Q: Which surface of the target does this nanobody cover?

A: A mostly helical face of a helix-turn-helix type 11 domain-containing protein from an uncultured archaeon, where leucines and phenylalanines lie among lysines.

Q: Here are the sequences, numbered sequentially rather than by an antibody scheme.

Target: MRRSSLDIKKAILTVLKKEGEVSLRELDIKVNTNYKTIREQVKELEFFKQVEIIKHEKSEKTGRPFTSVKLTE

Starting nanobody: EVQLVESGGGVVQPGGSLRLSCAASGSISSNYLMAWYRQAPGKQRELVALINSNGRAKSADSVKGRFTISRVNAKDTVYLQMNSLRPEDTALYYCYMLQLTKSSLSEYWGQGTLVTVSS

Predicted starting complex, target first:
């Protein structure tokens, strides 16, 4: 079954409501779509002020910044 | 509980315009997304436009520049202004609301309003 963009937005919001702040990687896994789709949908939700996108600097030299998402307060 | 009532559909010639309305009533939160969807016979339902409760709006690429979603502050009514209509815009147009409260994520659909674009 192919999910619409709004079904994916609903799934994202459902995960965030249940779990709070979630990394983009974890969100992709839990919504079970692909990384390009998750990034696009999260960006749209941010545009609509439904979520916040939080960038983290994790380590210095071999550091891996990562991105997490949470519901707008 | 929310009810959505569409109006404004009808028959129009190519190049014409229509304005659809969707009135929301009931227990409406201060935080929601509203949308217009459309479905032509034998086709999948597709998103036409989205708007949030603060008026931030976006139209789908397929109708960008021709269709504009809007709302008026102090009202829980959204509009779809449809300009430069084409036969491929013929469809049943549905209003949709997704609202997020602290305790729930709820979705609501209207019954739809028919738009026919033909010579």

How is each candidate judged?

A: Against the template, the best design so far. Structures and outcomes alike come from computation, not from an assay.

Q: What does S103->W in CDR3 do?

A: Predicted affinity is about the same, so the template stays. Serine and tryptophan both merely graze target K17.

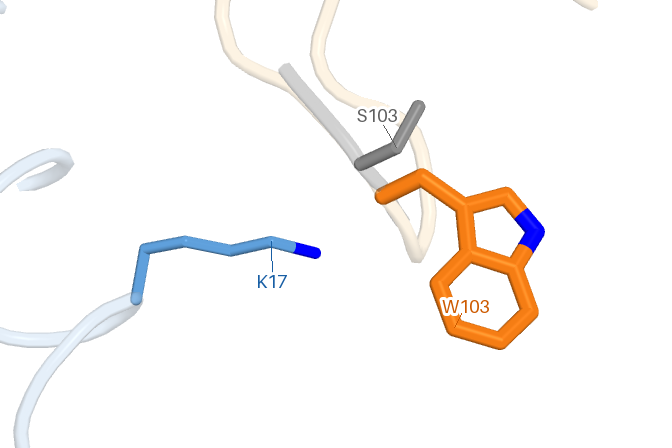
S103->W beside target K17, with the old side chain gray, the new one orange and target residues blue. Throughout, dashed lines are the polar contacts of just the one model drawn; the description keeps to bonds found in a majority of the models.

Q: And A57->F in CDR2?

A: It is expected to enhance affinity, and this candidate becomes the template. Like alanine, the ring only brushes target F47 and F48, so the contacts leave the gain unexplained.

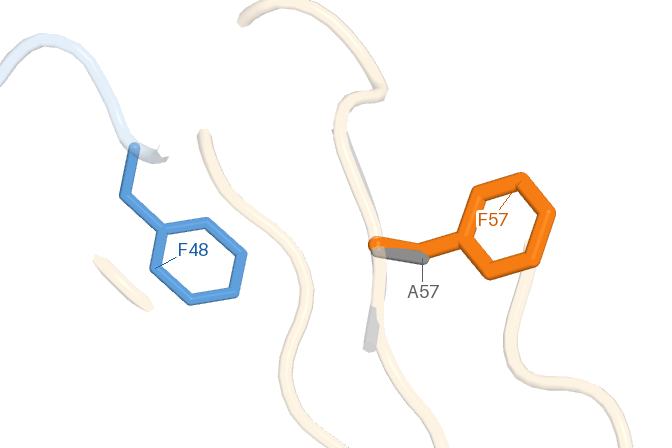
A57->F with target F48.

Q: What about K102->W in CDR3?

A: Reduced affinity is expected, so K102 stays. Its backbone hydrogen-bonds to target K17. Tryptophan could in principle keep that bond, but the candidate has no reliable modelled pose, leaving the cause unclear.

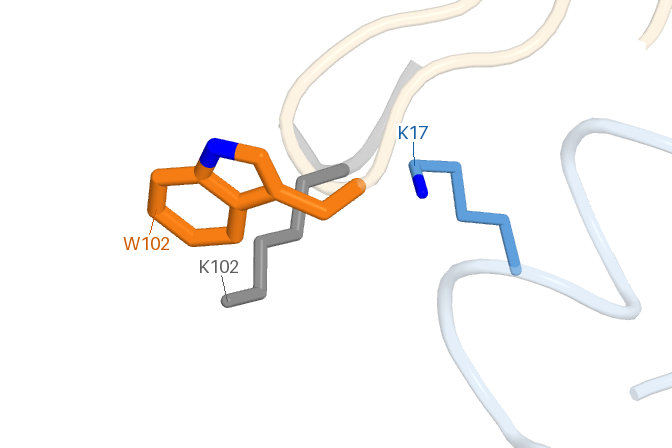
K102->W with target K17.

Q: Suppose F57->A, K58->G and S103->L come together?

A: That is expected to reduce affinity sharply, and the set is dropped. It undoes the earlier gain and removes the salt bridge from CDR2's K58 to target E44. The complex cannot be placed confidently, and no single replacement can be blamed.

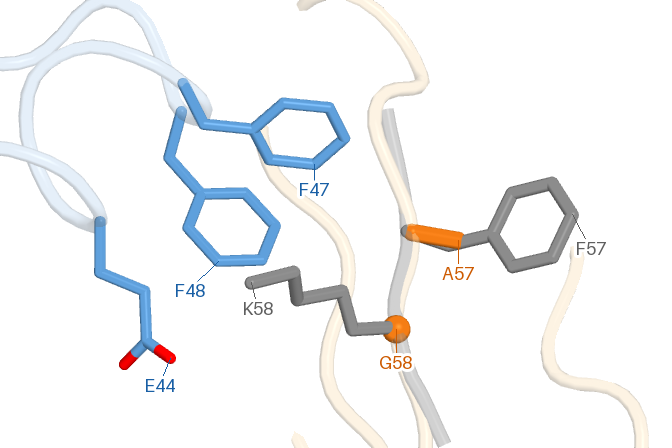
K58->G and F57->A laid onto the template's pose, with target E44, F47 and F48.

Q: How do N31->I, T101->Q and K102->V fare?

A: A large loss of affinity is predicted, and the binding pose is uncertain. In the template, CDR1's N31 hydrogen-bonds to target Q50, while the backbones of binder T101 and K102 bond to target K17. Isoleucine's side chain cannot hydrogen-bond, which may contribute.

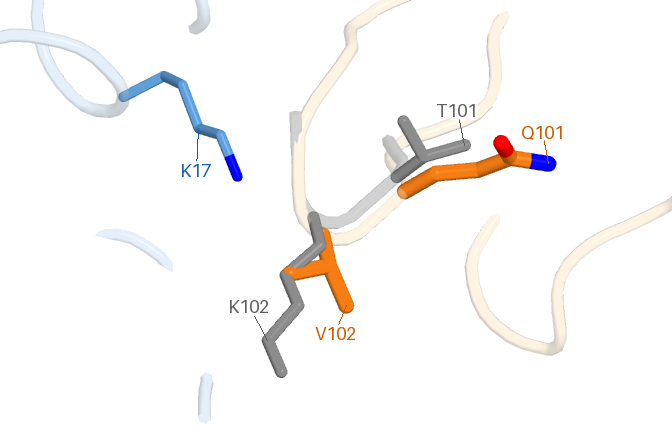
K102->V and T101->Q with target K17.

Q: And N52->D in CDR2, with T101->A and L105->I in CDR3?

A: Together they are expected to enhance affinity, and all enter the template. Binder D52 still rests against target F48 but loses asparagine's hydrogen bond to its backbone. Binder A101 keeps the backbone bond to target K17, and position 105 shifts from target K10 and L13 to L13 and K17.

Elsewhere, binder L100 gains target L13 and Q50, while binder L33 leaves Q50. Binder R56 loses a hydrogen bond to the target's F47 backbone, but also escapes the like charge of target K49. Better packing and less repulsion may outweigh the lost bonds, though the credit cannot be divided.

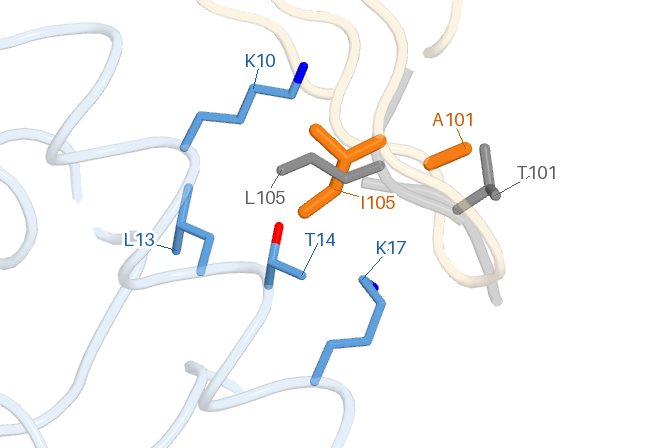
L105->I and T101->A with target K10, L13, T14 and K17.

Q: What follows from N31->L, L33->E and R56->Y?

A: Affinity is expected to fall steeply, so none is kept. The template's N31 bonds to target Q50, its L33 meets target F48, and its R56 lies along target F47, F48 and K49. A carboxylate beside F48 could be costly to bury, but with combined replacements and no dependable pose, that is conjecture.

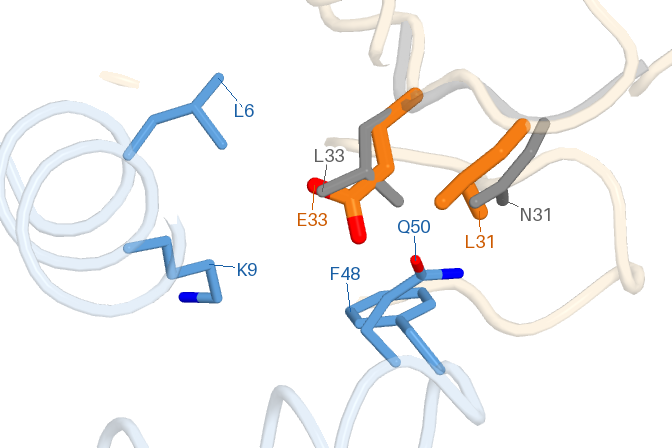
L33->E and N31->L laid onto the template's pose, with target L6, K9, F48 and Q50.

Q: What does L98->P do in CDR3?

A: It is expected to reduce affinity greatly. Leucine lies against target K10, probably along its hydrocarbon stem. Proline has less reach and may distort the backbone at the loop's base; no trustworthy pose emerges.

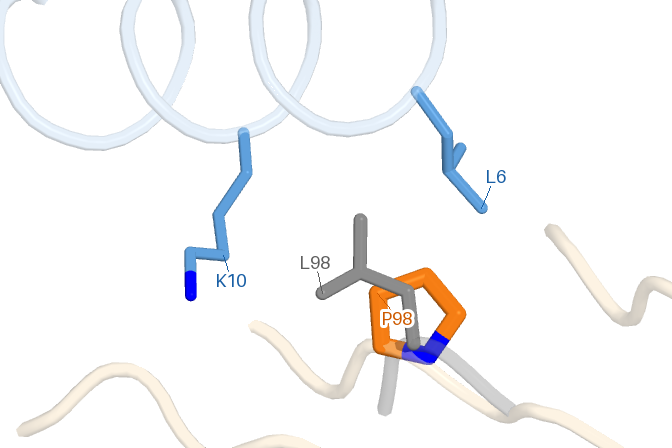
L98->P with target L6 and K10.

Q: And nearby, L100->Y?

A: Predicted affinity drops markedly. Tyrosine touches target L13 and Q50 just as leucine does, while binder R56 loses target F48. The larger ring may shift the fit, but the contacts explain little of so large a loss.

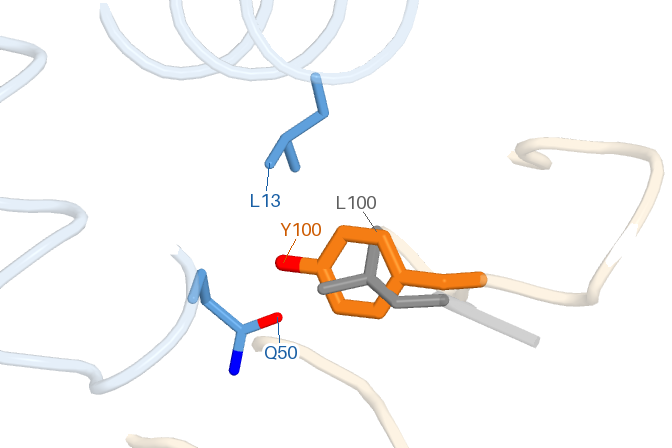
L100->Y with target L13 and Q50.

Q: How about I105->S?

A: This replacement is expected to reduce affinity severely. Isoleucine sits against target L13 and K17, whereas serine scarcely reaches K17. Binder L100 also loses target L13, and binder K102 its backbone bond to K17, suggesting that nonpolar bulk here braces the loop.

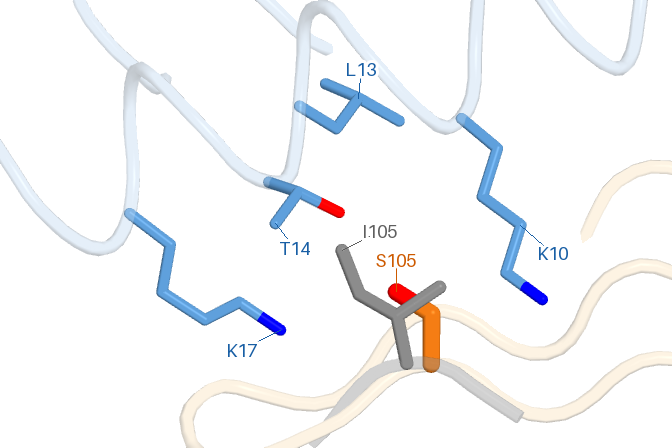
I105->S with target K10, L13, T14 and K17.

Q: What happens with L98->F?

A: Much lower affinity is expected. The ring keeps target K10 and adds L13, but binder I105 trades L13 for target T14, and binder L100 loses target Q50. The extra bulk seems to displace its neighbours.

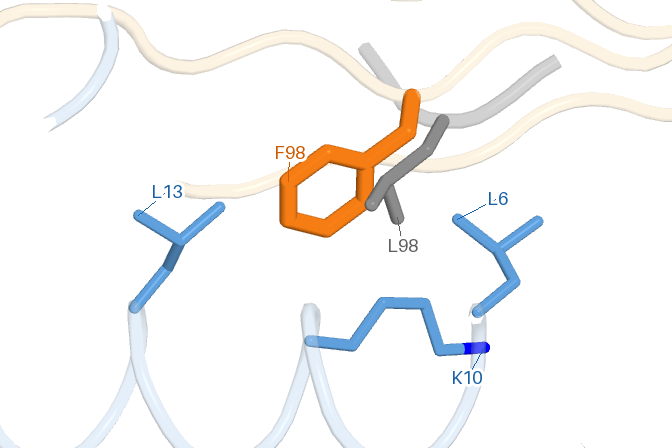
L98->F with target L6, K10 and L13.

Q: And L98->K?

A: It too is expected to reduce affinity strongly, so the template keeps leucine. No convincing pose results, but a positive charge would replace the nonpolar contact with target K10, inviting repulsion. Taken with proline and phenylalanine, this suggests the site needs both leucine's shape and its neutrality.

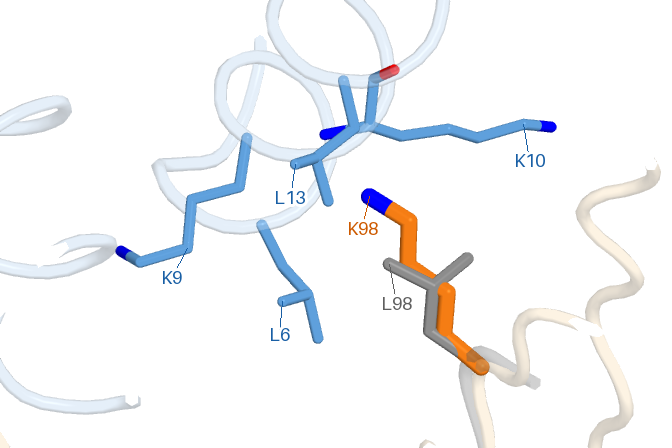
L98->K laid onto the template's pose, with target L6, K9, K10 and L13.

Q: What about L33->F in CDR1?

A: It is expected to enhance affinity greatly, giving a new template. Leucine meets only target F48, while phenylalanine reaches target L6, L45, F48 and Q50, apparently filling a largely hydrophobic hollow. The surroundings adjust: binder Y37 moves from target L6 to S4, binder L47 takes up L6 as binder L50 leaves it, and binder L100 loses target Q50.

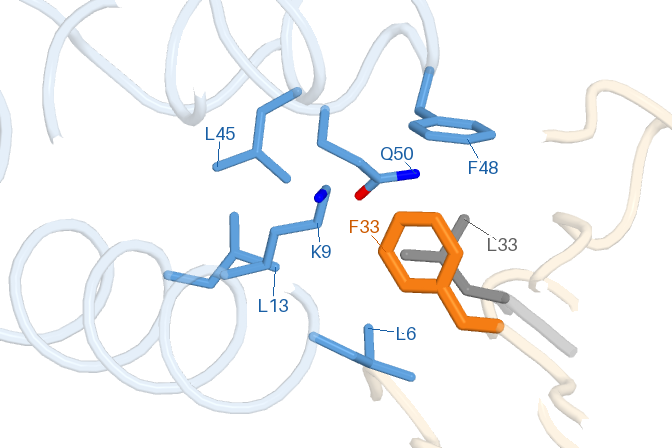
L33->F with target L6, K9, L13, L45, F48 and Q50.

Q: How does S103->D compare?

A: Expected affinity hardly moves, and serine stays. Aspartate also only skims target K17, so its opposite charge seems to find no real partner.

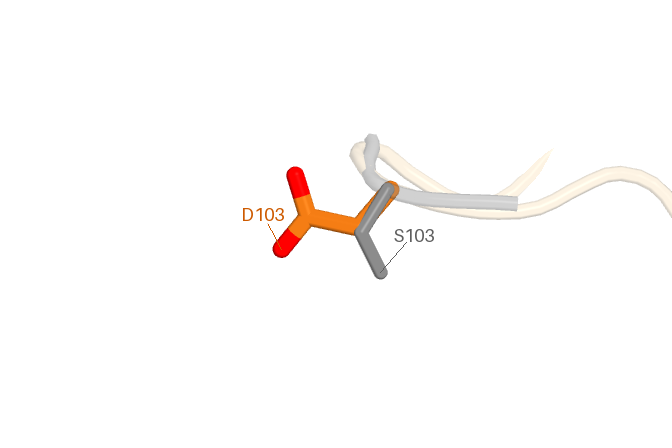
S103->D, with no target residue near enough to draw.

Q: And K58->R?

A: No appreciable change in affinity is predicted, so lysine remains. In this template it leans on target E44, whereas arginine lies against target F47 and F48, perhaps an even exchange.

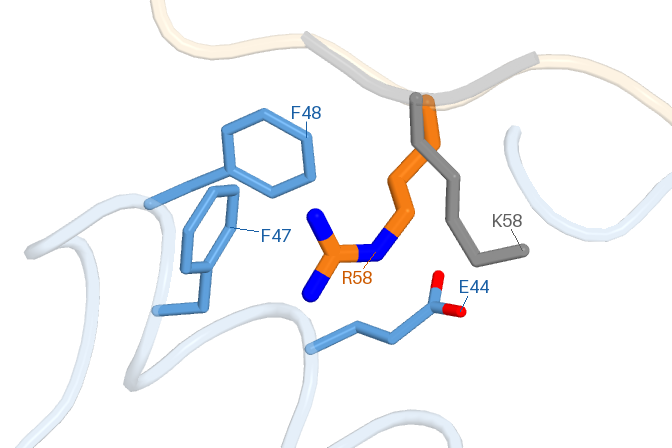
K58->R with target E44, F47 and F48.

Q: What of A35->F in CDR1, with S103->L and E107->H in CDR3?

A: The set is expected to reduce affinity heavily and is discarded. Binder A35 and S103 make only glancing contact with target L6 and K17 respectively, but binder E107 forms a salt bridge with target K10. Losing that bridge or crowding position 35 could be responsible; the pose is too uncertain to say.

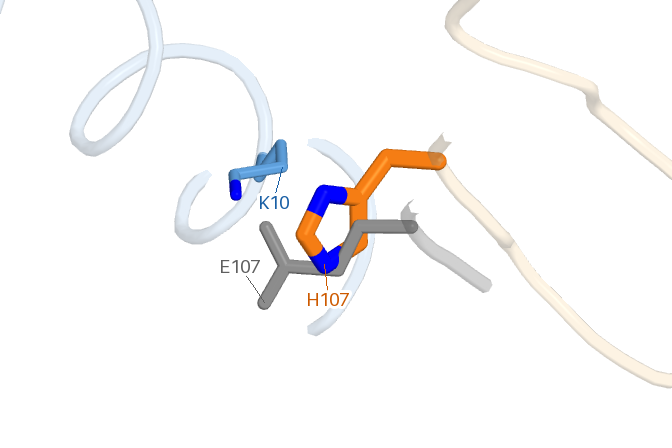
E107->H with target K10.

Q: Which design comes out best overall?

A: The one carrying L33->F, N52->D, A57->F, T101->A and L105->I. Its interface is confidently modelled, and its predicted affinity is far above the starting design's.

Final nanobody: EVQLVESGGGVVQPGGSLRLSCAASGSISSNYFMAWYRQAPGKQRELVALIDSNGRFKSADSVKGRFTISRVNAKDTVYLQMNSLRPEDTALYYCYMLQLAKSSISEYWGQGTLVTVSS

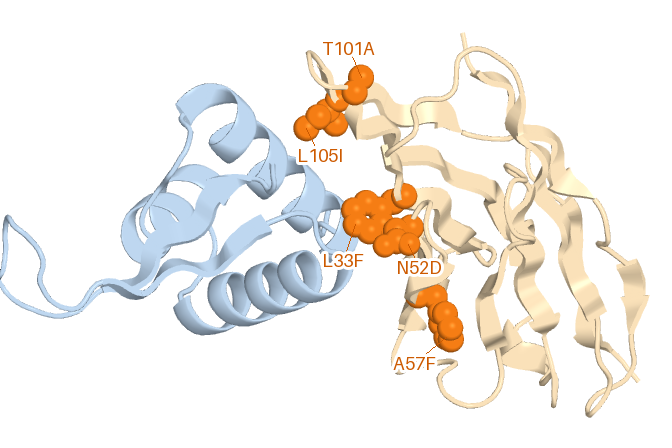
The whole final complex, target pale blue and binder pale orange, with side chains that differ from the start as orange spheres.

Q: So what does this target want from a binder?

A: The predictions favor well-fitted hydrophobic side chains: phenylalanine at binder 33 against target L6, L45 and F48, and aliphatic binder L98, L100 and I105 along the target helix from K10 to K17. They also favor binder F57, for unclear reasons.

Around this core, the favored design keeps binder N31 bonded to target Q50, binder E107 paired with target K10, and the CDR3 backbone bonded to target K17, although N31 and E107 are only ever replaced alongside other residues. Binder 103 tolerates tryptophan or aspartate, and 58 accepts arginine. On the binder, the predictions argue against aromatic rings at 98, 100 or 102, proline or lysine at 98, and serine at 105.